# A minibinder against the C-terminal domain of dihydroxyacetone kinase

The surface this binder covers, on the C-terminal domain of a Pseudomonadota dihydroxyacetone kinase, consists of several helices and the loops between them. The helices present alanines and leucines among long arginine and lysine side chains, while loops rich in glycine and serine expose backbone groups beside an acidic patch. The minibinder has 77 residues in four helices. Every structure here comes from a model, and every effect on binding is computed from those structures, not measured.

Target sequence: MAGISIATLENAVKIVNASMTTLEAELNAADSKLGDGDTGVMLARVLGKFGETDISGSDDLGSAFQTLARAAASATGSSLGTLFATALLTIGKATKGRETAEWSELSALLQAALDAMIQRGGASVGDKTVLDALDAVVKATAGLNAAALIAAEASKAANTTLDAFRDKPCKIGRARMFAEKSMGIDDPGMLGFVRLVDALASKH

Starting binder: SERRVRRLEALLRSIRELLRQVDIGAVDPAFERDERNAIANVFKSAADHLRQYRSLLVEMIEAAERQLAEARRALRQ

Predicted complex (target, then binder):
């Protein structure tokens, strides 16, 4: 029944940090299919930094999110890290001055984060990136007001999207000449996000 | 409290140092590798990625400056 609070965010950080070693290994295995990408290492840097970051003394929920945004940006400047930090900063601005946000607000907060990530990056929904999984989660959780149901629907939508894009070519960047090699392989950024959602959902 | 003010000041110094490193071209090799090897890189080029990372750092500095101003006002009351 309680909404999204600083304590909620602290618990989420603990959950994803506990999954860090397994997640890094899975992302590195996915990266090895196309060469020497380091998505797993970069995500592990962000999650490790979150574990070292104390948000319990934050003035409000927005300040807590902004503190995590700064931690993500400090941990890595990678494309995934830049977008994670963008998302967190945006949610922080939207929740400034509040002690809590309602669970029914989560979809709208994630939509704002998605919009900011699209604006900062050059990708669109449909390009086979983390944005596709986030968009699916936004849509699947709209109108829901219970944490357990939100977690279940988010995990389901994220995994469905990961599966749907597996056989599609990537459509962005100079890596387009390697688009055929990306077919049949999960996007590591999308996979990382999906696994974070899974980790959070499993604790409900 | 005075401890919160000092914490925010230290955080600002840290973020400003990251911005300085970007401005002098002390780019982490990860930027170059991310562009070459990322099959789903959301940025069109390393230059665009760096520009957007810099923009993000500026936004974070501005937000932290507002937090610091608020913390300083609270301390005086």
């Amino acid at each position: 029944m309680a909404g999204i609070s600083i304590a909620t965010l602290e618990n989420a950080v603990k959950i994803v940090n506990a999954s860090m070693t397994t997640l890094e290994a899975e992302l590195n295995a996915a990266d090895s299919k196309l060469g020497d990408g380091d998505t797993g290492v970069m995500l592990a840097r962000v999650l490790g930094k979150f574990g070292e970051t104390d948000i319990s003394g934050s003035d409000d929920l927005g300040s807590a999110f902004q503190t995590l945004a700064r931690a993500a940006a400090s941990a890595t400047g990678s494309s995934l890290g830049t977008l994670f930090a963008t998302a967190l900063l945006t949610i922080g601005k939207a929740t400034k001055g509040r002690e809590t946000a309602e669970w029914s607000e989560l979809s709208a907060l994630l939509q704002a984060a998605l919009d900011a990530m699209i604006q900062r990056g050059g990708a669109s929904v449909g390009d086979k990136t983390v944005l596709d999984a986030l968009d699916a989660v936004v849509k699947a959780t709209a109108g829901l007001n219970a944490a357990a149901l939100i977690a279940a629907e988010a995990s389901k939508a994220a995994n469905t999207t990961l599966d749907a894009f597996r056989d599609k070519p990537c459509k962005i960047g100079r890596a387009r000449m390697f688009a055929e090699k990306s077919m049949g392989i999960d996007d590591p950024g999308m996979l990382g996000f999906v696994r974070l959602v899974d980790a959070l959902a499993s604790k409900h | 409290s005075e401890r919160r003010v000092r914490r925010l000041e230290a955080l600002l110094r840290s973020i400003r140092e990251l911005l300085r490193q970007v401005d002098i071209g002390a780019v982490d090799p990860a930027f170059e590798r991310d562009e070459r090897n990322a099959i789903a890189n959301v940025f069109k080029s390393a230059a665009d990625h760096l520009r957007q990372y810099r923009s993000l750092l500026v936004e974070m500095i501005e937000a932290a400056e507002r937090q610091l101003a608020e913390a300083r006002r609270a301390l005086r009351q």

Each step is made on the current lead, the best design up to that point, and is compared with it.

## Helix 4 and the loop after helix 2

Step 1 is p.Ala63Tyr, and the variant's predicted grip on the target is tighter than before. Binder Ala63, on helix 4, only grazes target Gln66, whereas the tyrosine lies against both Gln66 and Lys93 of the target. Its ring probably fills space between these long side chains that a methyl group leaves empty. Binder Arg7 and Leu11 also gain contact with target Gly57 and Gln66, respectively. The variant becomes the current lead.

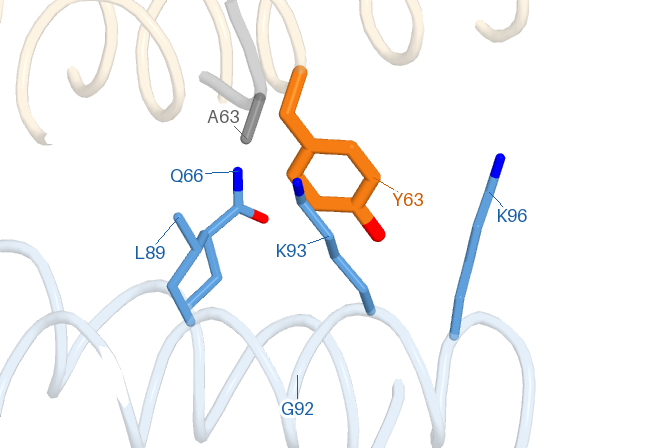
The p.Ala63Tyr site, with the old side chain gray, the new one orange, and target Gln66, Leu89, Lys93 and Lys96 blue. Throughout, dashed lines are the polar contacts of just the one model drawn; the discussion ignores those that don't recur across predictions.

Step 2 is p.Asp34Asn, after which predicted affinity is essentially unchanged. Binder Asp34 hydrogen-bonds to the side chain and backbone of target Ser79. The neutral asparagine instead rests against target Asp38 and Met42, bonding to Asp38 through its own backbone. One set of contacts seems to make up for the other, and the lead keeps Asp34.

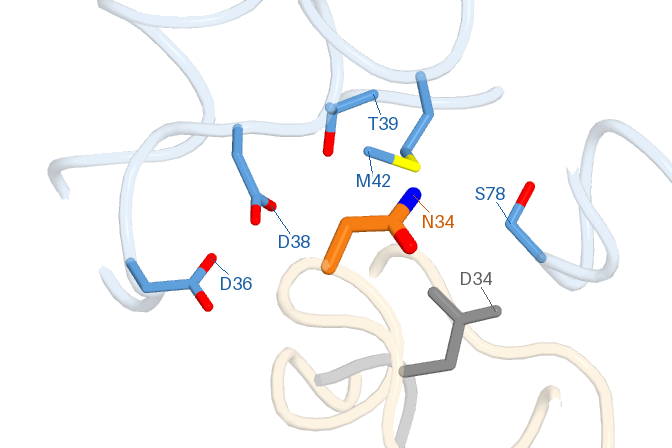
The p.Asp34Asn site near target Asp36, Asp38, Met42 and Ser78, with the old binder laid onto the new pose.

Following p.Tyr63Glu + p.Glu70Lys in step 3, the modelled complex is far less stable. Binder Glu63 hydrogen-bonds to target Gln66 and still touches target Lys93, but lacks the ring's broad surface. Binder Lys70 gives up the glutamate's salt bridge to target Lys96 and finds no lasting partner, and the whole binder shifts. Lost packing and a reversed charge could both contribute, and the step cannot separate them. Neither substitution is kept.

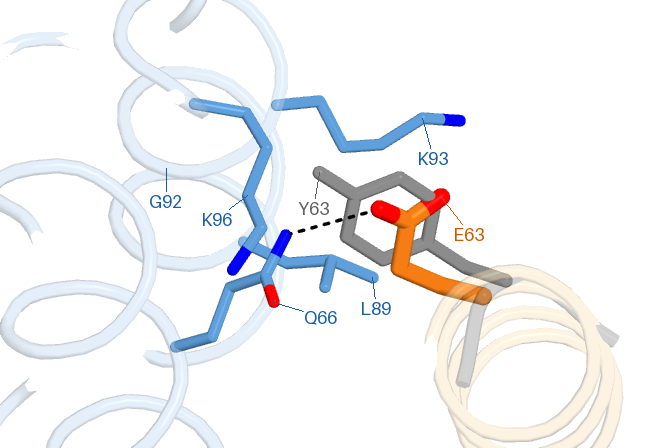
The p.Tyr63Glu site among target Gln66, Leu89, Lys93 and Lys96.

## The start of helix 1 and the middle of helix 4

In step 4, p.Arg4Lys is likely a wash. Binder Arg4 forms a salt bridge with target Asp59 and a hydrogen bond with target Ser63. The shorter lysine stays against Asp59 but makes neither bond, which suggests that they add little. The lead keeps Arg4.

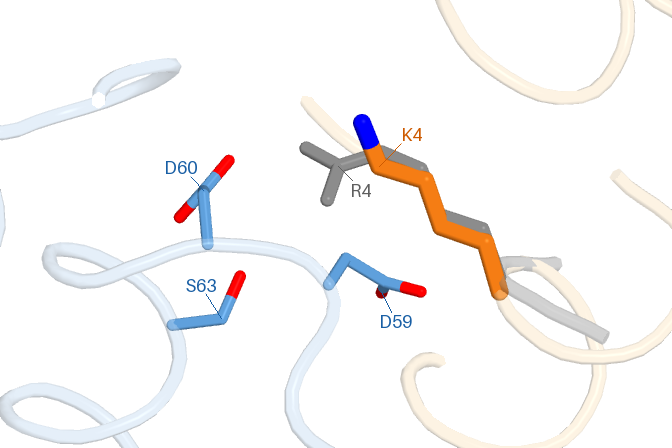
The p.Arg4Lys site beside target Asp59, Asp60 and Ser63.

Step 5 is p.Leu56Lys, and the variant's computed grip is far looser. Binder Leu56 nestles against target Thr82, Ala85 and Arg120. The variant cannot be placed reliably on the target, so the lysine's contacts are unknown. A plausible reading is that a positive charge is costly in a partly nonpolar site next to an arginine. The leucine stays.

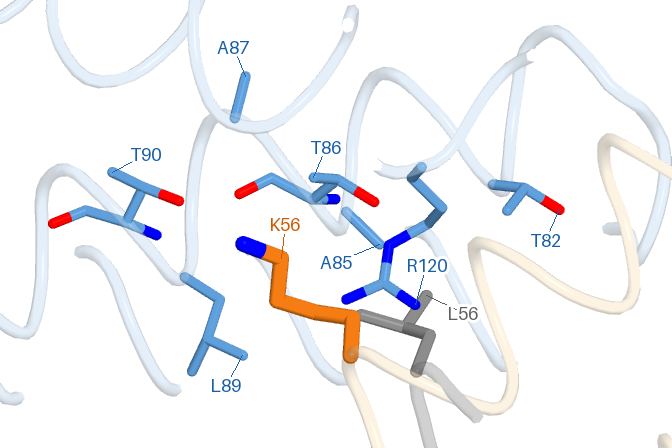
The p.Leu56Lys variant laid onto the earlier design's pose, near target Thr82, Ala85, Leu89 and Arg120.

## Helix 3 and the loop that follows it

Step 6 is p.Val42Gly, after which predicted affinity improves. Binder Val42 sits against target Leu83, Ala123 and Thr129 and shares a backbone hydrogen bond with target Gly122. Glycine only skims this region, so its own contacts do not explain the gain. Its flexibility may let the neighbours settle differently: binder Asn37 and Asn41 now hydrogen-bond to target Ser79 in place of binder Asp34, and binder Phe43 trades target Thr82 for Leu83. This variant becomes the current lead.

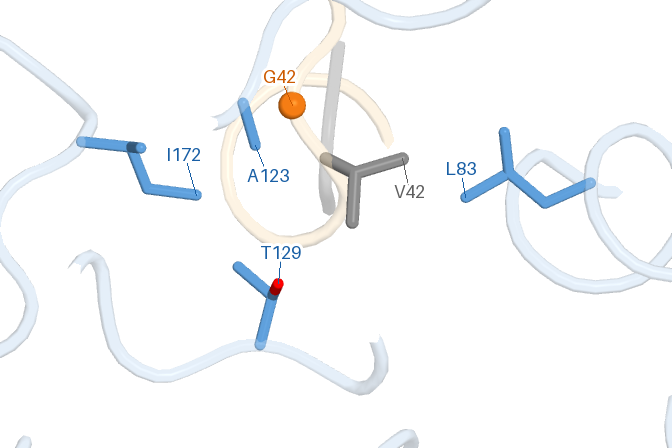
The p.Val42Gly site with target Leu83, Ala123, Thr129 and Ile172.

Following p.Ile39Phe in step 7, the modelled complex is about equally stable. Binder Ile39 scarcely reaches target Ile172 and Gly173, while the larger phenylalanine meets target Arg174 and Phe178. Binder Asn37 and His49 lose hydrogen bonds, however, which may cancel the added packing. The lead keeps Ile39.

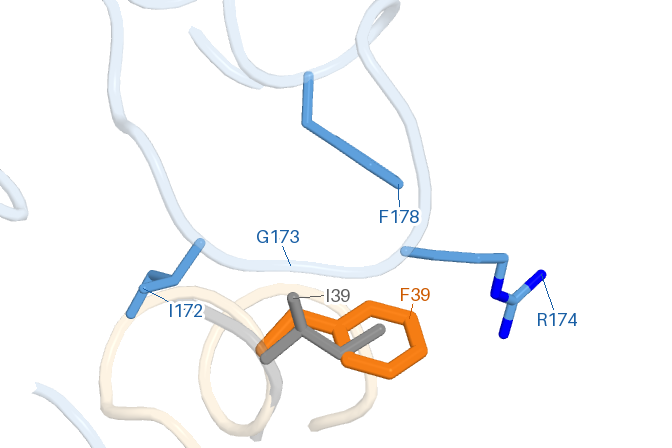
The p.Ile39Phe site with target Ile172, Gly173, Arg174 and Phe178.

## Around the target's glycine and serine loop

In step 8, p.Ala30Gln is expected to make little difference. Binder Ala30, on helix 2, touches target Met42, whereas the glutamine holds no consistent contact. That small nonpolar contact appears dispensable, and the substitution is not kept.

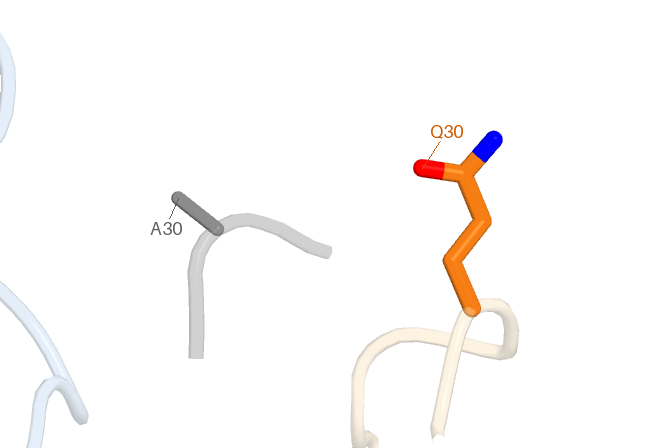
The p.Ala30Gln site, with the old binder laid onto the new pose and no target residue close enough to draw.

Step 9 is p.Leu18Phe, and the predicted grip is no tighter or looser to speak of. Both side chains rest on target Ser74, so the ring adds bulk without finding a new partner. Binder His49 also loses its bonds to the backbone of target Gly77 and Ser78. The lead keeps Leu18.

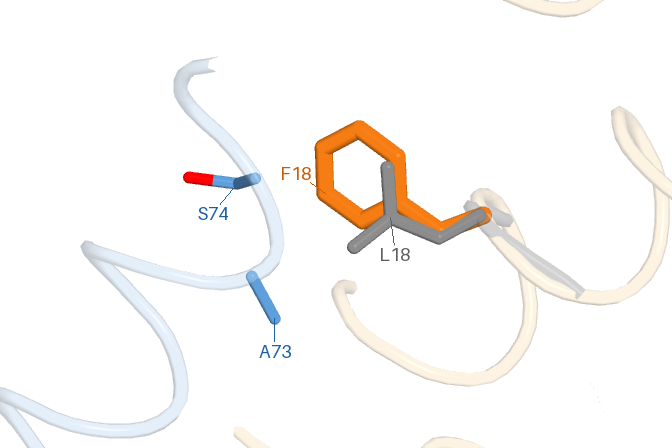
The p.Leu18Phe site beside target Ala73 and Ser74.

Step 10 is p.Tyr53Gln, which leaves computed affinity about the same. Binder Tyr53 covers target Ala73 and Gly77 and hydrogen-bonds to the Ala73 backbone. Glutamine preserves that bond, adds another to the Gly77 backbone and leans on target Thr76. Polar contacts can apparently stand in for the ring here, but the lead retains tyrosine.

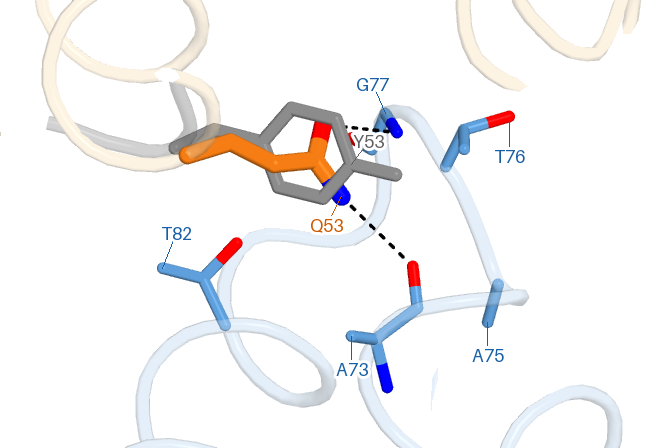
The p.Tyr53Gln site with target Ala73, Thr76, Gly77 and Thr82.

Following p.Ala40Lys + p.His49Ala in step 11, the complex is predicted to be about as stable as before. Binder Ala40 makes only glancing contacts, while lysine reaches target Asp31 to form a salt bridge. Binder His49 hydrogen-bonds to target Thr82 and the backbone of target Gly77, Ser78 and Ser79, but alanine merely brushes Ser79. A gain may offset a loss, or both effects may be small. The pair is not carried forward.

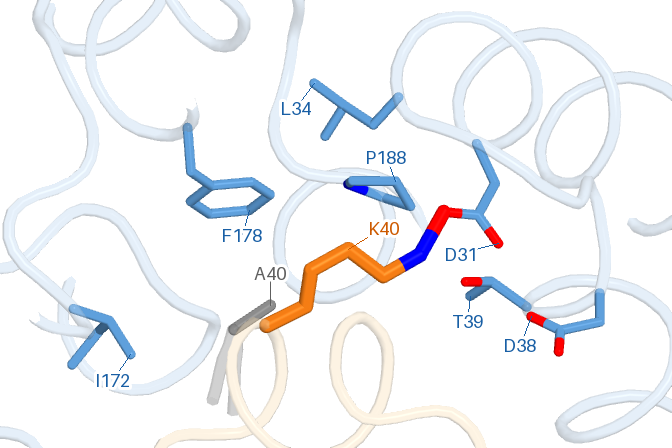
The p.Ala40Lys site near target Asp31, Leu34, Asp38 and Phe178.

## Helix 1 along the target's helical face

In step 12, p.Leu18Thr is likely neither a gain nor a setback. The shorter threonine exchanges leucine's packing against target Ser74 for faint contact with target Ala73 and Ser74. With a larger and a smaller residue both tolerated, this position seems to contribute little. The leucine remains.

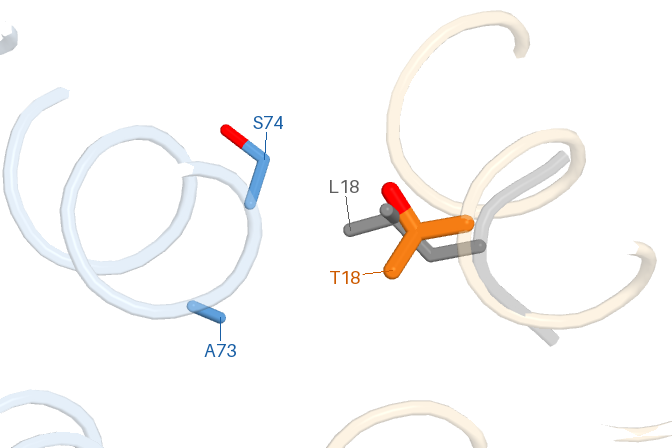
The p.Leu18Thr site beside target Ala73 and Ser74.

Step 13 is p.Leu11Met, and the modelled grip is much as it was. Binder Leu11 lies across target Gln66 and Arg70, while methionine lies across target Gln66 and Thr67. This looks like an even exchange between nonpolar side chains of similar size, and the lead keeps Leu11.

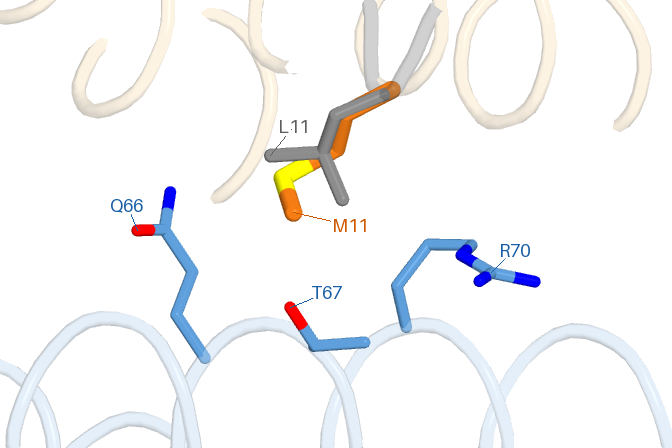
The p.Leu11Met site with target Gln66, Thr67 and Arg70.

## The surface around target Thr82 and Arg120

Step 14 is p.Gln52Asp + p.Tyr53Phe, after which predicted affinity is reduced. Binder Asp52 touches target Arg120 as the glutamine does, with no salt bridge despite its charge. Binder Phe53 still covers target Ala73 and Gly77 but has no hydroxyl to bond to the Ala73 backbone. The binder shifts, and its Asn37 and Asn41 lose their bonds to target Ser79. The missing hydroxyl is a possible cause, consistent with glutamine keeping that bond in step 10, but the aspartate could equally be responsible. Neither is kept.

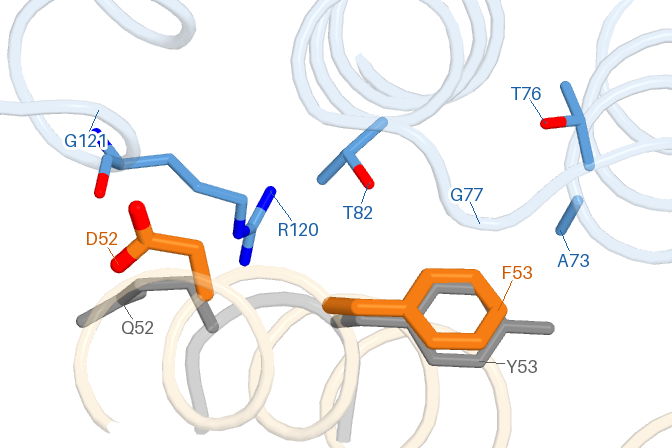
The p.Gln52Asp + p.Tyr53Phe sites with target Ala73, Gly77, Thr82 and Arg120.

Following p.Phe43Asn + p.Leu56Gln in step 15, the modelled complex is less stable. Binder Phe43 spans target Ser79, Leu83, Arg120 and Gly121, whereas asparagine only just reaches Ser79. Binder Gln56 retains the leucine's contacts with target Ala85 and Arg120 and bonds to target Thr86, but loses target Thr82. Both substitutions replace nonpolar surface with an amide, which probably costs more than the new bond returns, although their shares are unknown. The current lead stands.

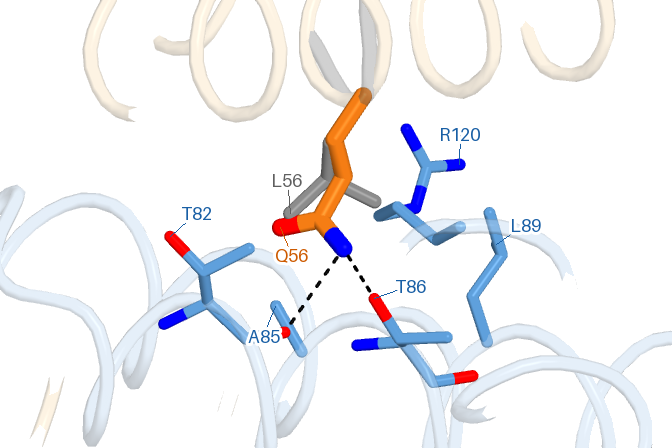
The p.Leu56Gln site with target Thr82, Ala85, Thr86 and Arg120.

## Target Arg70 and the stretch from Gly77 to Leu80

In step 16, p.Phe31Met is likely a wash. Either side chain lies on target Gly77, so covering this flat piece of backbone does not seem to require an aromatic ring. The lead keeps Phe31.

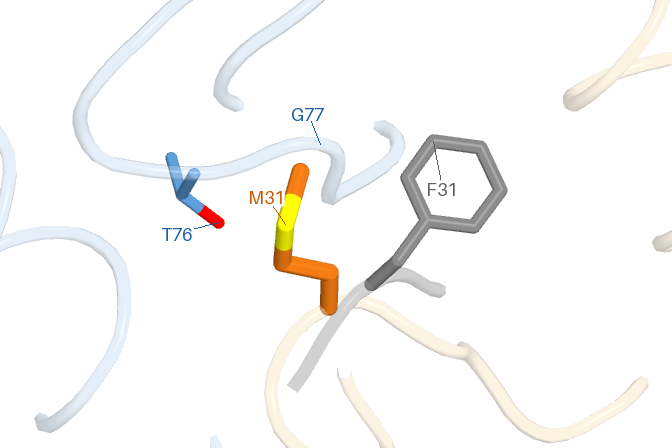
The p.Phe31Met site beside target Thr76 and Gly77.

Step 17 is p.Ile15Leu + p.Asn37Glu, and the variant's predicted grip is tighter. Binder Leu15 rests on target Arg70 just as isoleucine does. Binder Glu37 drops the asparagine's bond to target Asp38 and keeps its own backbone bond to target Ser79. It also hydrogen-bonds to the Ser79 side chain and to the backbone of target Ser79 and Leu80. Elsewhere, binder Asp28 and Ala30 gain contact with target Gly77, and binder Asn41 with target Leu83, while binder His49 loses bonds to the loop's backbone. A carboxylate suits exposed backbone amides and a serine hydroxyl, which may explain the gain, but neither substitution is tested alone. Both are carried forward.

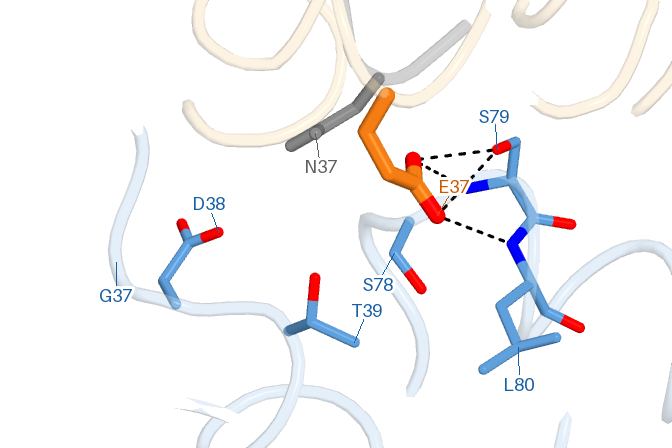
The p.Asn37Glu site with target Asp38, Ser78, Ser79 and Leu80.

## The interface as a whole

The best design overall carries p.Ile15Leu + p.Asn37Glu + p.Val42Gly + p.Ala63Tyr. It is predicted to bind far better than the start, and its interface is modelled with confidence.

Final binder: SERRVRRLEALLRSLRELLRQVDIGAVDPAFERDEREAIANGFKSAADHLRQYRSLLVEMIEYAERQLAEARRALRQ

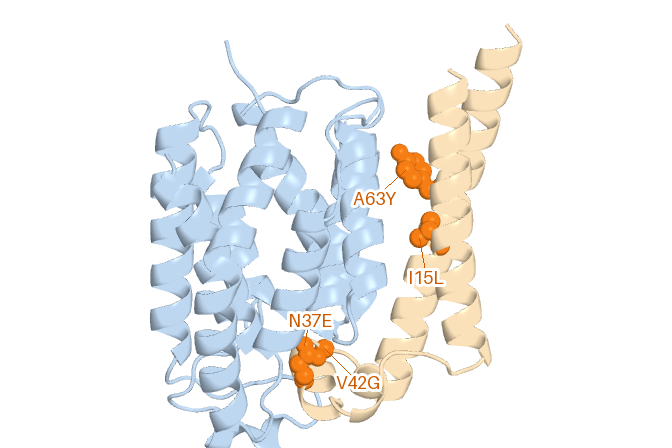
The final complex, with the target pale blue, the binder pale orange, and the side chains that differ from the start as orange spheres.

The predictions favor a binder whose helix 4 lays nonpolar surface against the target's helices: leucine at position 56 by target Ala85 and Arg120, and a large ring such as tyrosine at 63 between target Gln66 and Lys93. Binder Glu59 and Glu70 meet the surrounding positive charges, though neither is tested alone. Facing the target's loops, the favored arrangement has glycine at binder position 42 and, on the evidence of paired substitutions, a bulky nonpolar residue at 43, a hydrogen-bond donor at 53, and glutamate at 37 together with leucine at 15 on helix 1.

Binder positions 4, 11, 18, 30, 31, 34 and 39 accept the substitutions tried without predicted benefit. The clearest thing to avoid is lysine at binder position 56. The predictions also disfavor amides at both 43 and 56, aspartate at 52 with phenylalanine at 53, and especially the loss of the ring at 63 combined with a charge reversal at 70.